# A nanobody against steroid delta-isomerase

Let's begin with an aspartate, a negative charge set among the aromatic and aliphatic side chains of a pocket. It belongs to our target, a bacterial steroid delta-isomerase.

Here is the target: MTDGASQGAMKAALQAYVDGINRGDAQAVIALFADDAVIEDPVGTPPKRGREIIDWFHQAVAMGAHLVPIGPPRGSHGNAAALAFIVTTDWEGERTSIHSLDTCLFDGMGKIVELKG

And here is the starting nanobody, our binder: ELQLVESGGGLVQAGGSLTVSCAASGRTLSTFSMGWSRQAPGKERELVAVILIGGDTKYADTVKGRFTISRDNAKNTLYLQMNSLKPEDTAMYYCAALDRYIFSALYWGQGTQVTVSG

Backbone model:
Amino acid sequence: MTDGASQGAMKAALQAYVDGINRGDAQAVIALFADDAVIEDPVGTPPKRGREIIDWFHQAVAMGAHLVPIGPPRGSHGNAAALAFIVTTDWEGERTSIHSLDTCLFDGMGKIVELKG
Amino acid sequence: ELQLVESGGGLVQAGGSLTVSCAASGRTLSTFSMGWSRQAPGKERELVAVILIGGDTKYADTVKGRFTISRDNAKNTLYLQMNSLKPEDTAMYYCAALDRYIFSALYWGQGTQVTVSG
Repeated sequence: MTDGASQGAMKAALQAYVDGINRGDAQAVIALFADDAVIEDPVGTPPKRGREIIDWFHQAVAMGAHLVPIGPPRGSHGNAAALAFIVTTDWEGERTSIHSLDTCLFDGMGKIVELKG
Repeated sequence: ELQLVESGGGLVQAGGSLTVSCAASGRTLSTFSMGWSRQAPGKERELVAVILIGGDTKYADTVKGRFTISRDNAKNTLYLQMNSLKPEDTAMYYCAALDRYIFSALYWGQGTQVTVSG
């Protein structure tokens, strides 16, 4: 094997991230992350770790967050992959839309070790 | 790190107007969705106005039509113009940089008190 996680595996993980959020399955989303993963979202803010990540995704699902991909997941020859999407939520009867770009680093087991939004 | 400092609070008569401001330093406000939350004594904190990264504004029903959120990117300052104030608007008002999924505060200031009498 000439690289760690394959581009296909990384792209599949990012698709599973979108699918998990959209079907309200926080556990499926959480399972994509390594135990020692960090989430920096937005970039330049204090990273979330451990229980903070778990709680964040449960709350996101409970709020009804929905992701609309802008193009397919993008891989690399290294351990990085990216996905652009629109996050929509319903706040006070108003639909919100936020254009987002996530970059993720993966470990050799195909788990996300770092997500930056 | 983003630092947020609110100002402009005070005592105002019912039916009056007041603008509160939030000066930011360390980071540019335009890179965040921003909001104003308020907390009256004995009540839960309430997010009342948001301005999204792209500039769109949204309001809670309790303030819609009376409050206007805006920002001045050159001054790195967020504003909340409050018109037709009611005693139930009395609260500590907090400026916040918001999470994209759950609209929880990533950063917030110490707050500025708005008291509406009458």

Numbering runs sequentially along each chain, not by an antibody scheme. That aspartate is the target's D102, and the binder's CDR3 loop reaches it and the target's D41 with R100. The loop runs between a target helix carrying W56, Q59, A60 and M63 and target strands carrying W91, T96 and I98. The binder's CDR2 and framework gather around W91, while CDR1 meets the target loop from P42 to T45.

Nothing here is measured in a lab: every structure and every outcome is computed. Each trial makes substitutions in the best design so far, which I call the reference.

Trial 1. We start with I102P and S104P in CDR3. The binder's I102 rests on the target's Q59, A60 and M63, while S104 has no lasting contact. The prediction for this pair is impaired binding, so the starting design remains the reference. No reliable pose emerges. Prolines restrict the backbone and may distort the loop, though we can't blame either one alone.

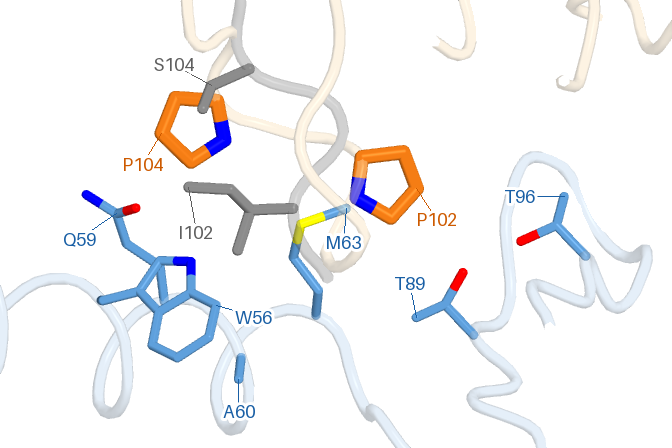
I102P and S104P near target W56, Q59, A60 and M63, with old side chains gray, new ones orange and target residues blue. Throughout, dashed lines are the polar contacts of just the one model drawn; the description keeps to bonds found in a majority of the models.

Trial 2. Now I102F alone replaces that same isoleucine against the target helix. Swapping it in is predicted to leave the nanobody a weaker binder, and we set it aside. Again the pose is too uncertain to read. Perhaps the ring fits poorly with the loop as it currently sits.

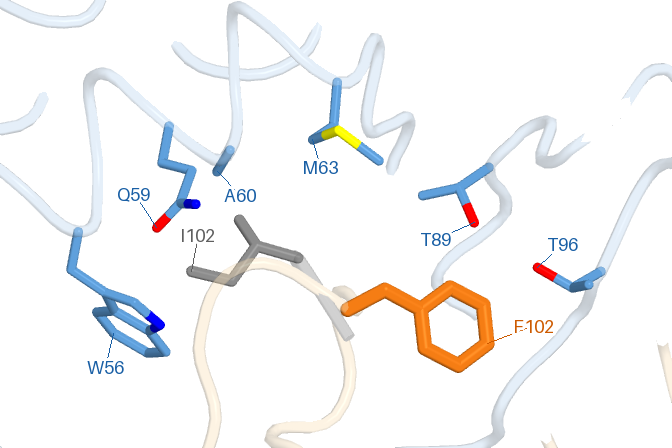
I102F near target W56, Q59, A60 and M63.

Trial 3. Next come R100K and Y107M. The binder's R100 forms salt bridges with the target's D41 and D102, touches F85 and hydrogen-bonds to S100; the binder's Y107 lies on target T45. With these substitutions, the binder is expected to bind more tightly, and both enter the reference. The lysine keeps the arginine's partners and adds target V87 and I98, while the methionine settles on target P46. The binder's R27 loses its hydrogen bonds to the target backbone. A slimmer cation may fit the pocket better, but this trial can't divide the credit.

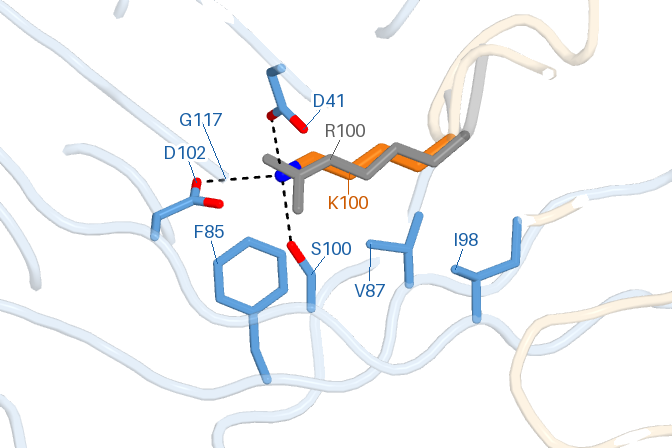
R100K among target D41, F85, V87, I98, S100 and D102.

Trial 4. Here we have Y59W and K100N. In CDR2, Y59 only grazes target W91 and E94, whereas K100 pairs with the pocket aspartates. Following these substitutions, the target is predicted to be bound less well than by the reference. The tryptophan remains peripheral, and the asparagine touches only target I98. Lost pocket contacts may contribute, as may the extra bulk at 59.

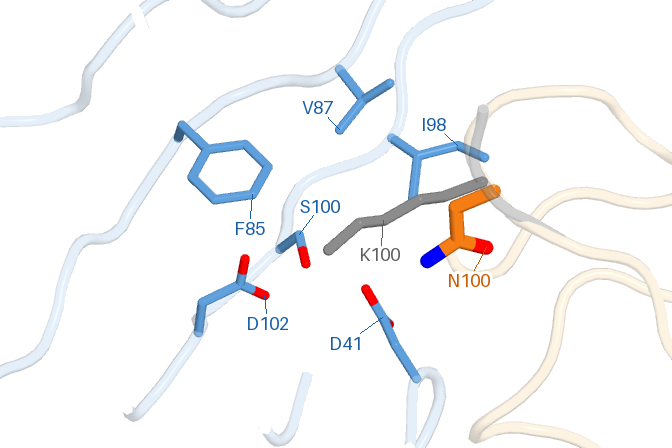
K100N among target D41, F85, I98 and D102.

Trial 5. K100R alone restores arginine between target D41 and D102, leaving the binder's M107 in place. What happens to predicted binding is that it goes down, so lysine stays. Arginine still makes the salt bridges but no longer lies against target V87 and I98. Since the charge is unchanged, the preference probably comes from shape, with a compact amine fitting better than a broad guanidinium.

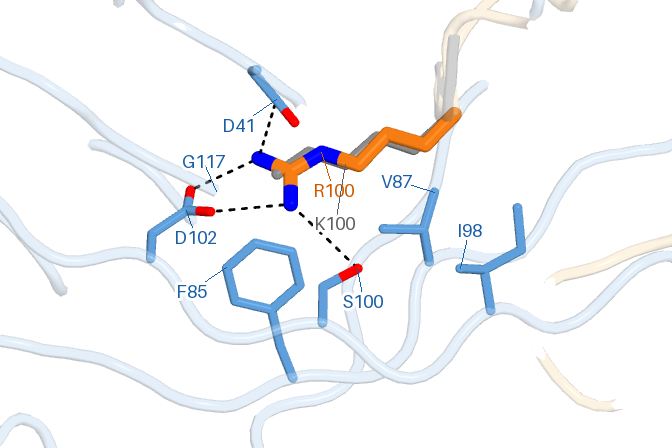
K100R among target D41, V87, I98 and D102.

Trial 6. R27L and K100L replace two positive residues, one in CDR1 against target G44, the other beside the pocket aspartates. The computed result is severely impaired binding, and we keep neither. There is no dependable pose to inspect. One plausible cost is burying a hydrocarbon next to acidic groups that need polar partners.

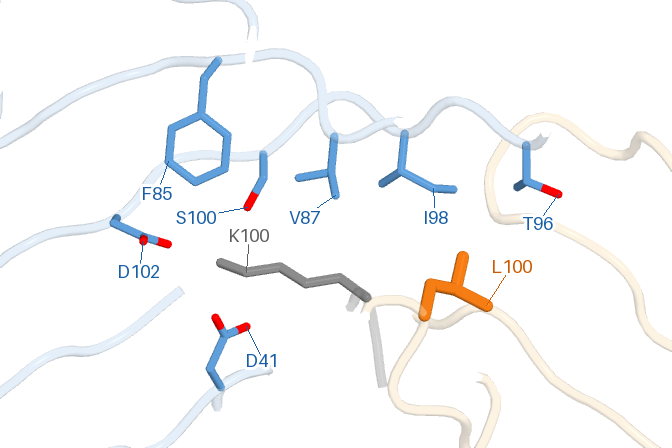
K100L among target D41, F85, V87 and D102.

Trial 7. L106D puts an acid in place of a CDR3 leucine that leans on target P42 and T45. Swapping it in is predicted to make a stronger binder, and this becomes the reference. The aspartate gives up that packing and sits near target E52, a like charge, so its own contacts don't explain the gain. The pose shifts, however: the binder's A60 meets target W91, its D61 makes a backbone hydrogen bond with target E92, and its D99 meets target D41 while losing a salt bridge to K48. The benefit may lie in this reseating.

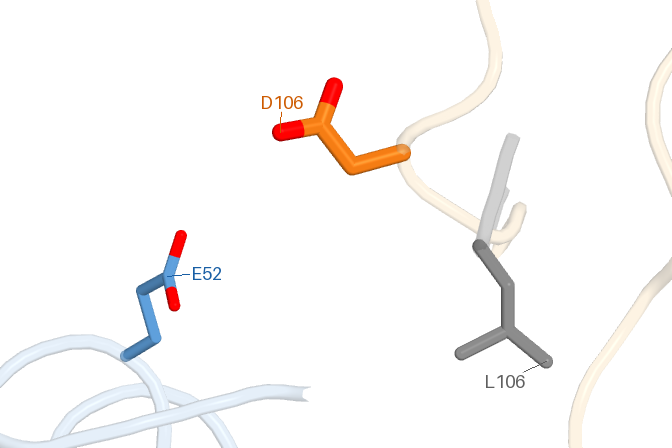
L106D near target E52, with the old binder laid onto the new pose.

Trial 8. D99K reverses the charge of a CDR3 residue that touches target D41 and hydrogen-bonds to W56. With it, the binder is expected to bind far less tightly, so D99 stays. The complex has no trustworthy pose. Lysine's side chain cannot accept a hydrogen bond from tryptophan, and its length may also crowd the loop.

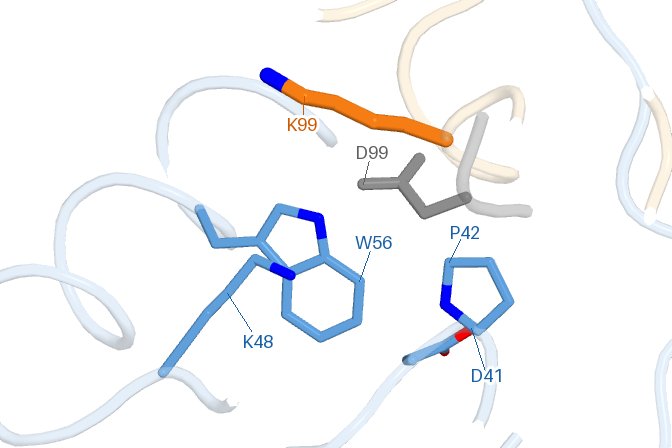
D99K near target D41, P42, K48 and W56.

Trial 9. K100R now comes with A105P. The lysine bridges target D41 and D102, and the alanine touches target T45. Following this pair, the target is predicted to be bound much worse than by the reference. Arginine keeps the salt bridges and adds a hydrogen bond to target Y17, while proline loses hold of T45. An extra hydrogen bond, then, guarantees nothing. Arginine's shape may again be a cost, perhaps compounded by a stiffened backbone.

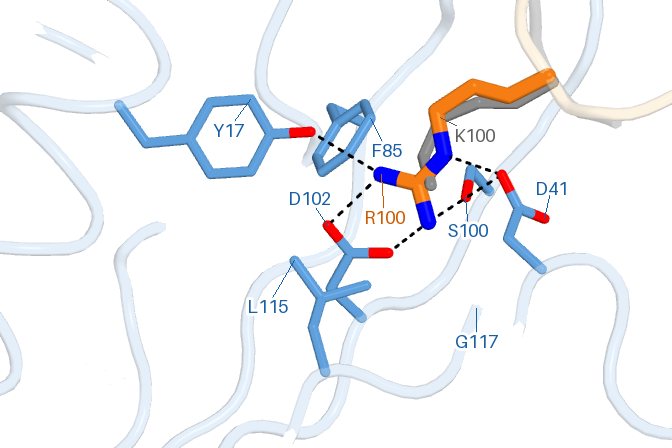
K100R among target Y17, D41, F85 and D102.

Trial 10. Consider S33N with I102F. In CDR1, S33 just brushes target I98. The binder's I102, originally against the helix, by now lies on target T96 and I98. Predicted binding goes up, and both substitutions join the reference. The asparagine still hardly reaches I98, while the phenylalanine covers T96 and I98 and extends to target W91. That aromatic contact is the likelier cause, although it isn't isolated. Notice that I102F hurt in trial 2, where the position had different surroundings.

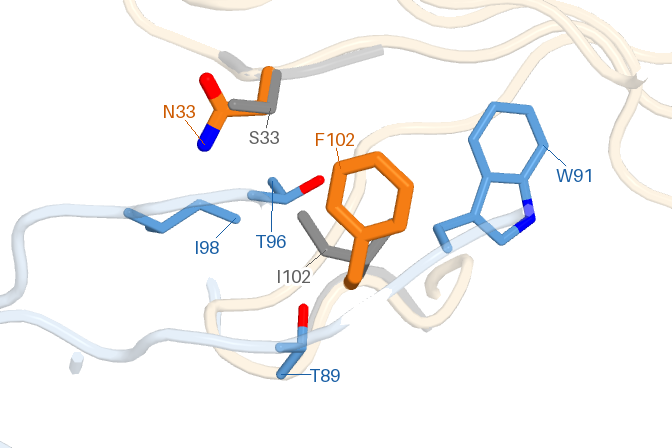
I102F and S33N near target T89, W91, T96 and I98.

Trial 11. K100L and F102N replace the lysine at the pocket aspartates and the ring on the target strands. The prediction is greatly impaired binding, and the reference stands. Leucine packs into the pocket but offers the acids no countercharge. Asparagine leaves the strands for target Q59, and the binder's F103, which in the reference lies on the helix, loses W56 and Q59. Either substitution could account for the loss.

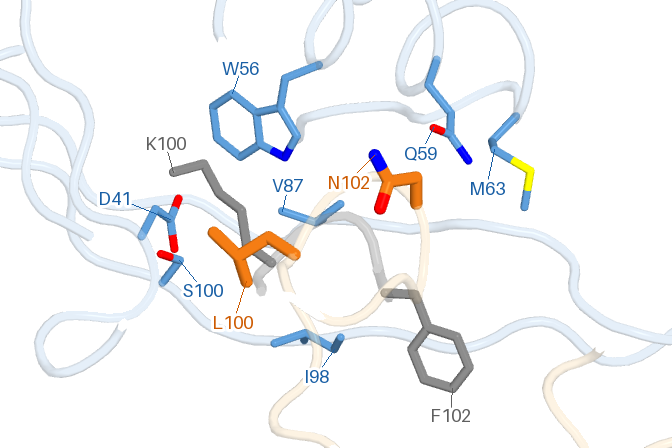
K100L and F102N near target D41, W56, Q59, V87 and I98.

Trial 12. Y59G and K100G remove two side chains altogether. The tyrosine skims target W91 and E92; the lysine pairs with the aspartates and touches target F85, V87 and S100. Swapping in the glycines is predicted to leave an about equally good binder, and the reference is unchanged. G100 retains the backbone hydrogen bond to target D41, the binder's D99 regains target K48, and its F102 adds target T89. So the lysine's salt bridges are dispensable here. The new contacts may compensate, or glycine may leave room for water around the acids, as leucine would not.

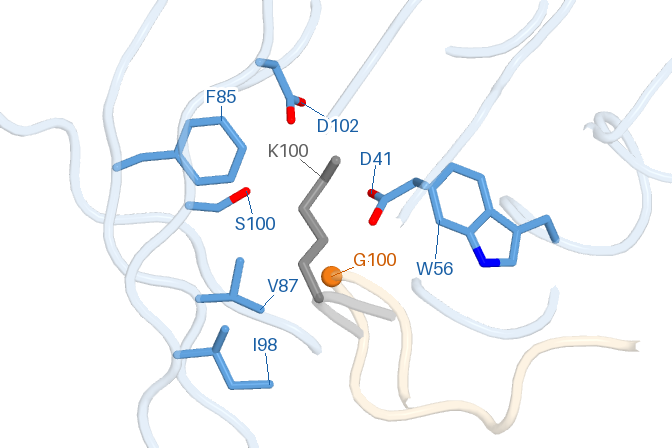
K100G among target D41, F85, V87 and D102.

Trial 13. Now take N33I and F102Y. The asparagine is at the edge of target I98, and the phenylalanine lies across W91, T96 and I98. With these, the binder is expected to bind much less tightly, and both are dropped. Yet isoleucine now sits against I98, and tyrosine keeps the ring's contacts while hydrogen-bonding to T96. The contacts don't explain this result; burying a hydroxyl or crowding at 33 are only possibilities.

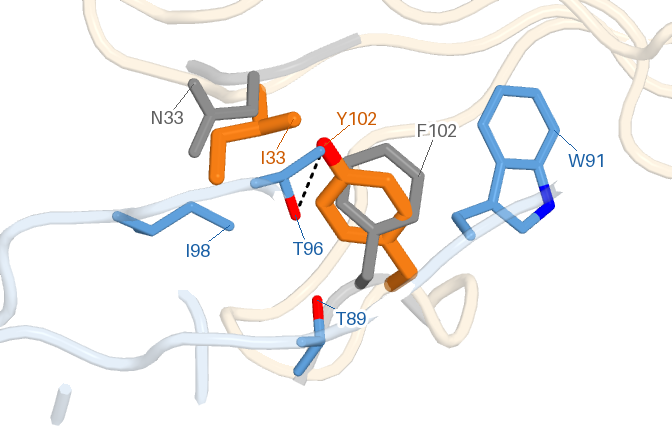
F102Y and N33I near target T89, W91, T96 and I98.

Trial 14. K58W changes a CDR2 lysine lying along target W91 and T96. Following this substitution, the target is predicted to be bound far worse than by the reference. Tryptophan touches those same residues and E94, but the binder's A60 comes away from W91. The rigid ring may disturb a close fit, and it also removes a positive charge near the target's acidic E92 and E94.

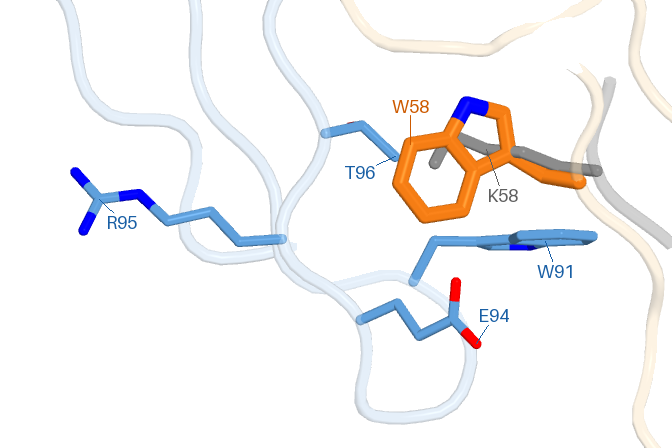
K58W near target W91, E94, R95 and T96.

Trial 15. F102L shrinks the side chain on target W91, T96 and I98, while M107W enlarges the one on target T45 and P46. What happens to computed binding is that it falls sharply, so neither is kept. Leucine reaches the same strand residues, tryptophan retains only P46, and the binder's K100 loses its backbone hydrogen bond to target D41. Leucine may be a poor stand-in for a flat ring, or the tryptophan may displace the loop.

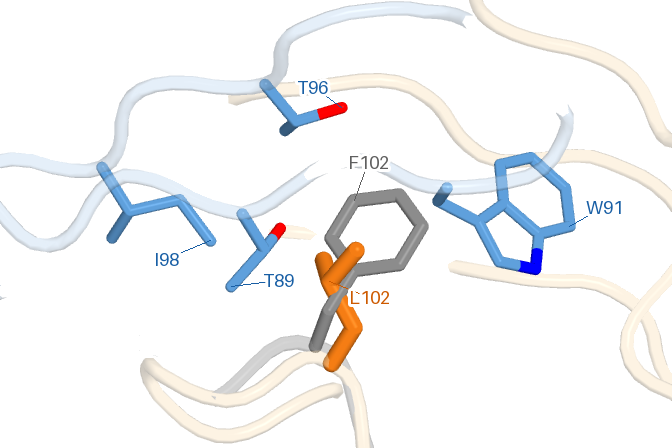
F102L near target T89, W91, T96 and I98.

Trial 16. K58R and F102N alter two binder residues that share target W91 and T96. The modelled outcome is strongly impaired binding, and the reference holds. Arginine gains a salt bridge with target E94 but leaves T96, and asparagine moves over to target Q59 and M63. As in trial 11, position 102 abandons the strands, which may outweigh any benefit from the new charge pair.

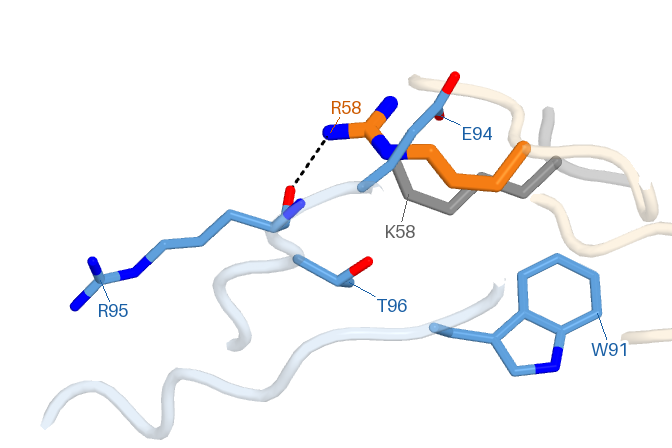
K58R near target W91, E94, R95 and T96.

Trial 17. F102D and D106Y exchange ring and acid within CDR3: the phenylalanine sits on the target strands, the aspartate near target E52. Swapping these in is predicted to leave a far weaker binder, and we discard them. The new aspartate turns to target Q59 and M63, while tyrosine rests on P42 and T45, as the original leucine did. Backbone hydrogen bonds with target G44 and E92 disappear. Besides losing the ring at 102, this pair may undo the reseating of trial 7.

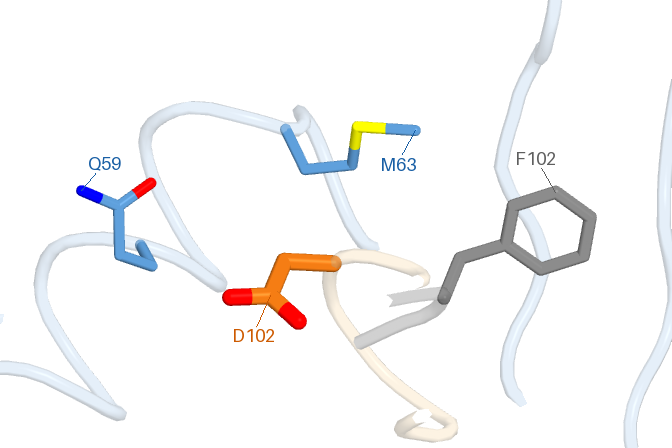
F102D near target Q59 and M63, with the old binder laid onto the new pose.

Trial 18. R27K changes an arginine that lightly brushes target V43 and G44, and F102T replaces the ring on W91, T96 and I98. With this pair, the binder is expected to bind far less tightly, so neither is carried forward. Lysine stays marginal, while threonine shifts to target Q59, and the binder's K100 loses its backbone hydrogen bond to target D41. The missing ring is the likelier cause, though the substitutions aren't separated.

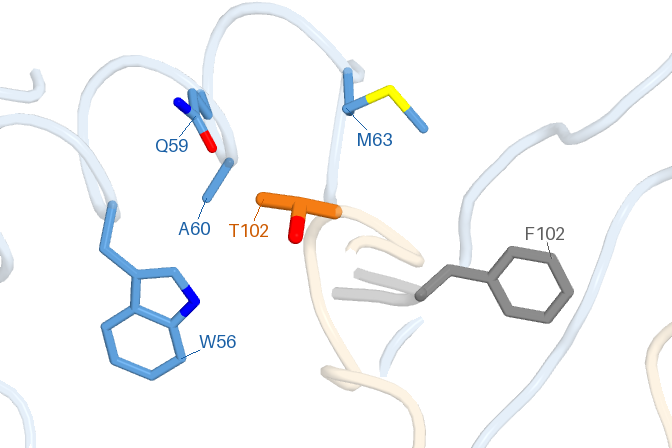
F102T near target W56, Q59, A60 and M63.

The best design overall is the one from trial 10. It carries S33N, R100K, I102F, L106D and Y107M, and is predicted to bind far better than the start, with a confidently modelled interface.

Here is its sequence: ELQLVESGGGLVQAGGSLTVSCAASGRTLSTFNMGWSRQAPGKERELVAVILIGGDTKYADTVKGRFTISRDNAKNTLYLQMNSLKPEDTAMYYCAALDKYFFSADMWGQGTQVTVSG

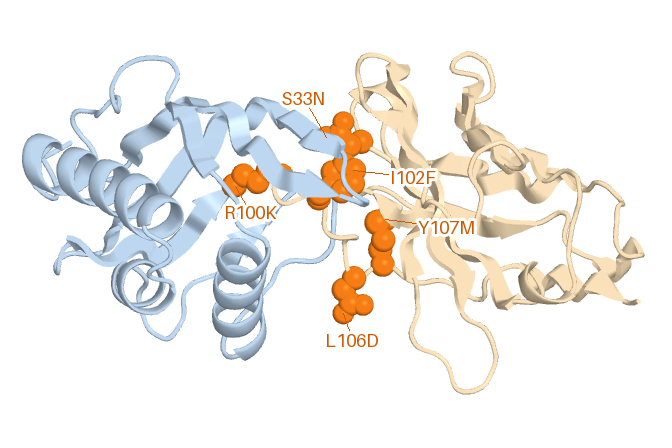
The whole final complex, with the target pale blue, the binder pale orange and side chains that differ from the start as orange spheres.

So what does this target want? The predictions favor an interface carried by binder positions 99 to 103. At 99, they favor aspartate, hydrogen-bonded to target W56. At 100, facing target D41 and D102, they prefer lysine to arginine, although glycine is tolerated alongside Y59G. At 102, once that position faces target W91, T96 and I98, they favor phenylalanine: every replacement fares far worse, though always with a second substitution. The binder's Y101, bonded to target Y17, and F103, on the helix, complete this aromatic core but are never varied.

Around that core, the predictions favor lysine at 58 against target W91 and aspartate over leucine at 106, and they accommodate methionine at 107. They argue against lysine at 99 and tryptophan at 58 and, from paired substitutions only, against leucine or asparagine at 100 and prolines at the CDR3 positions tried.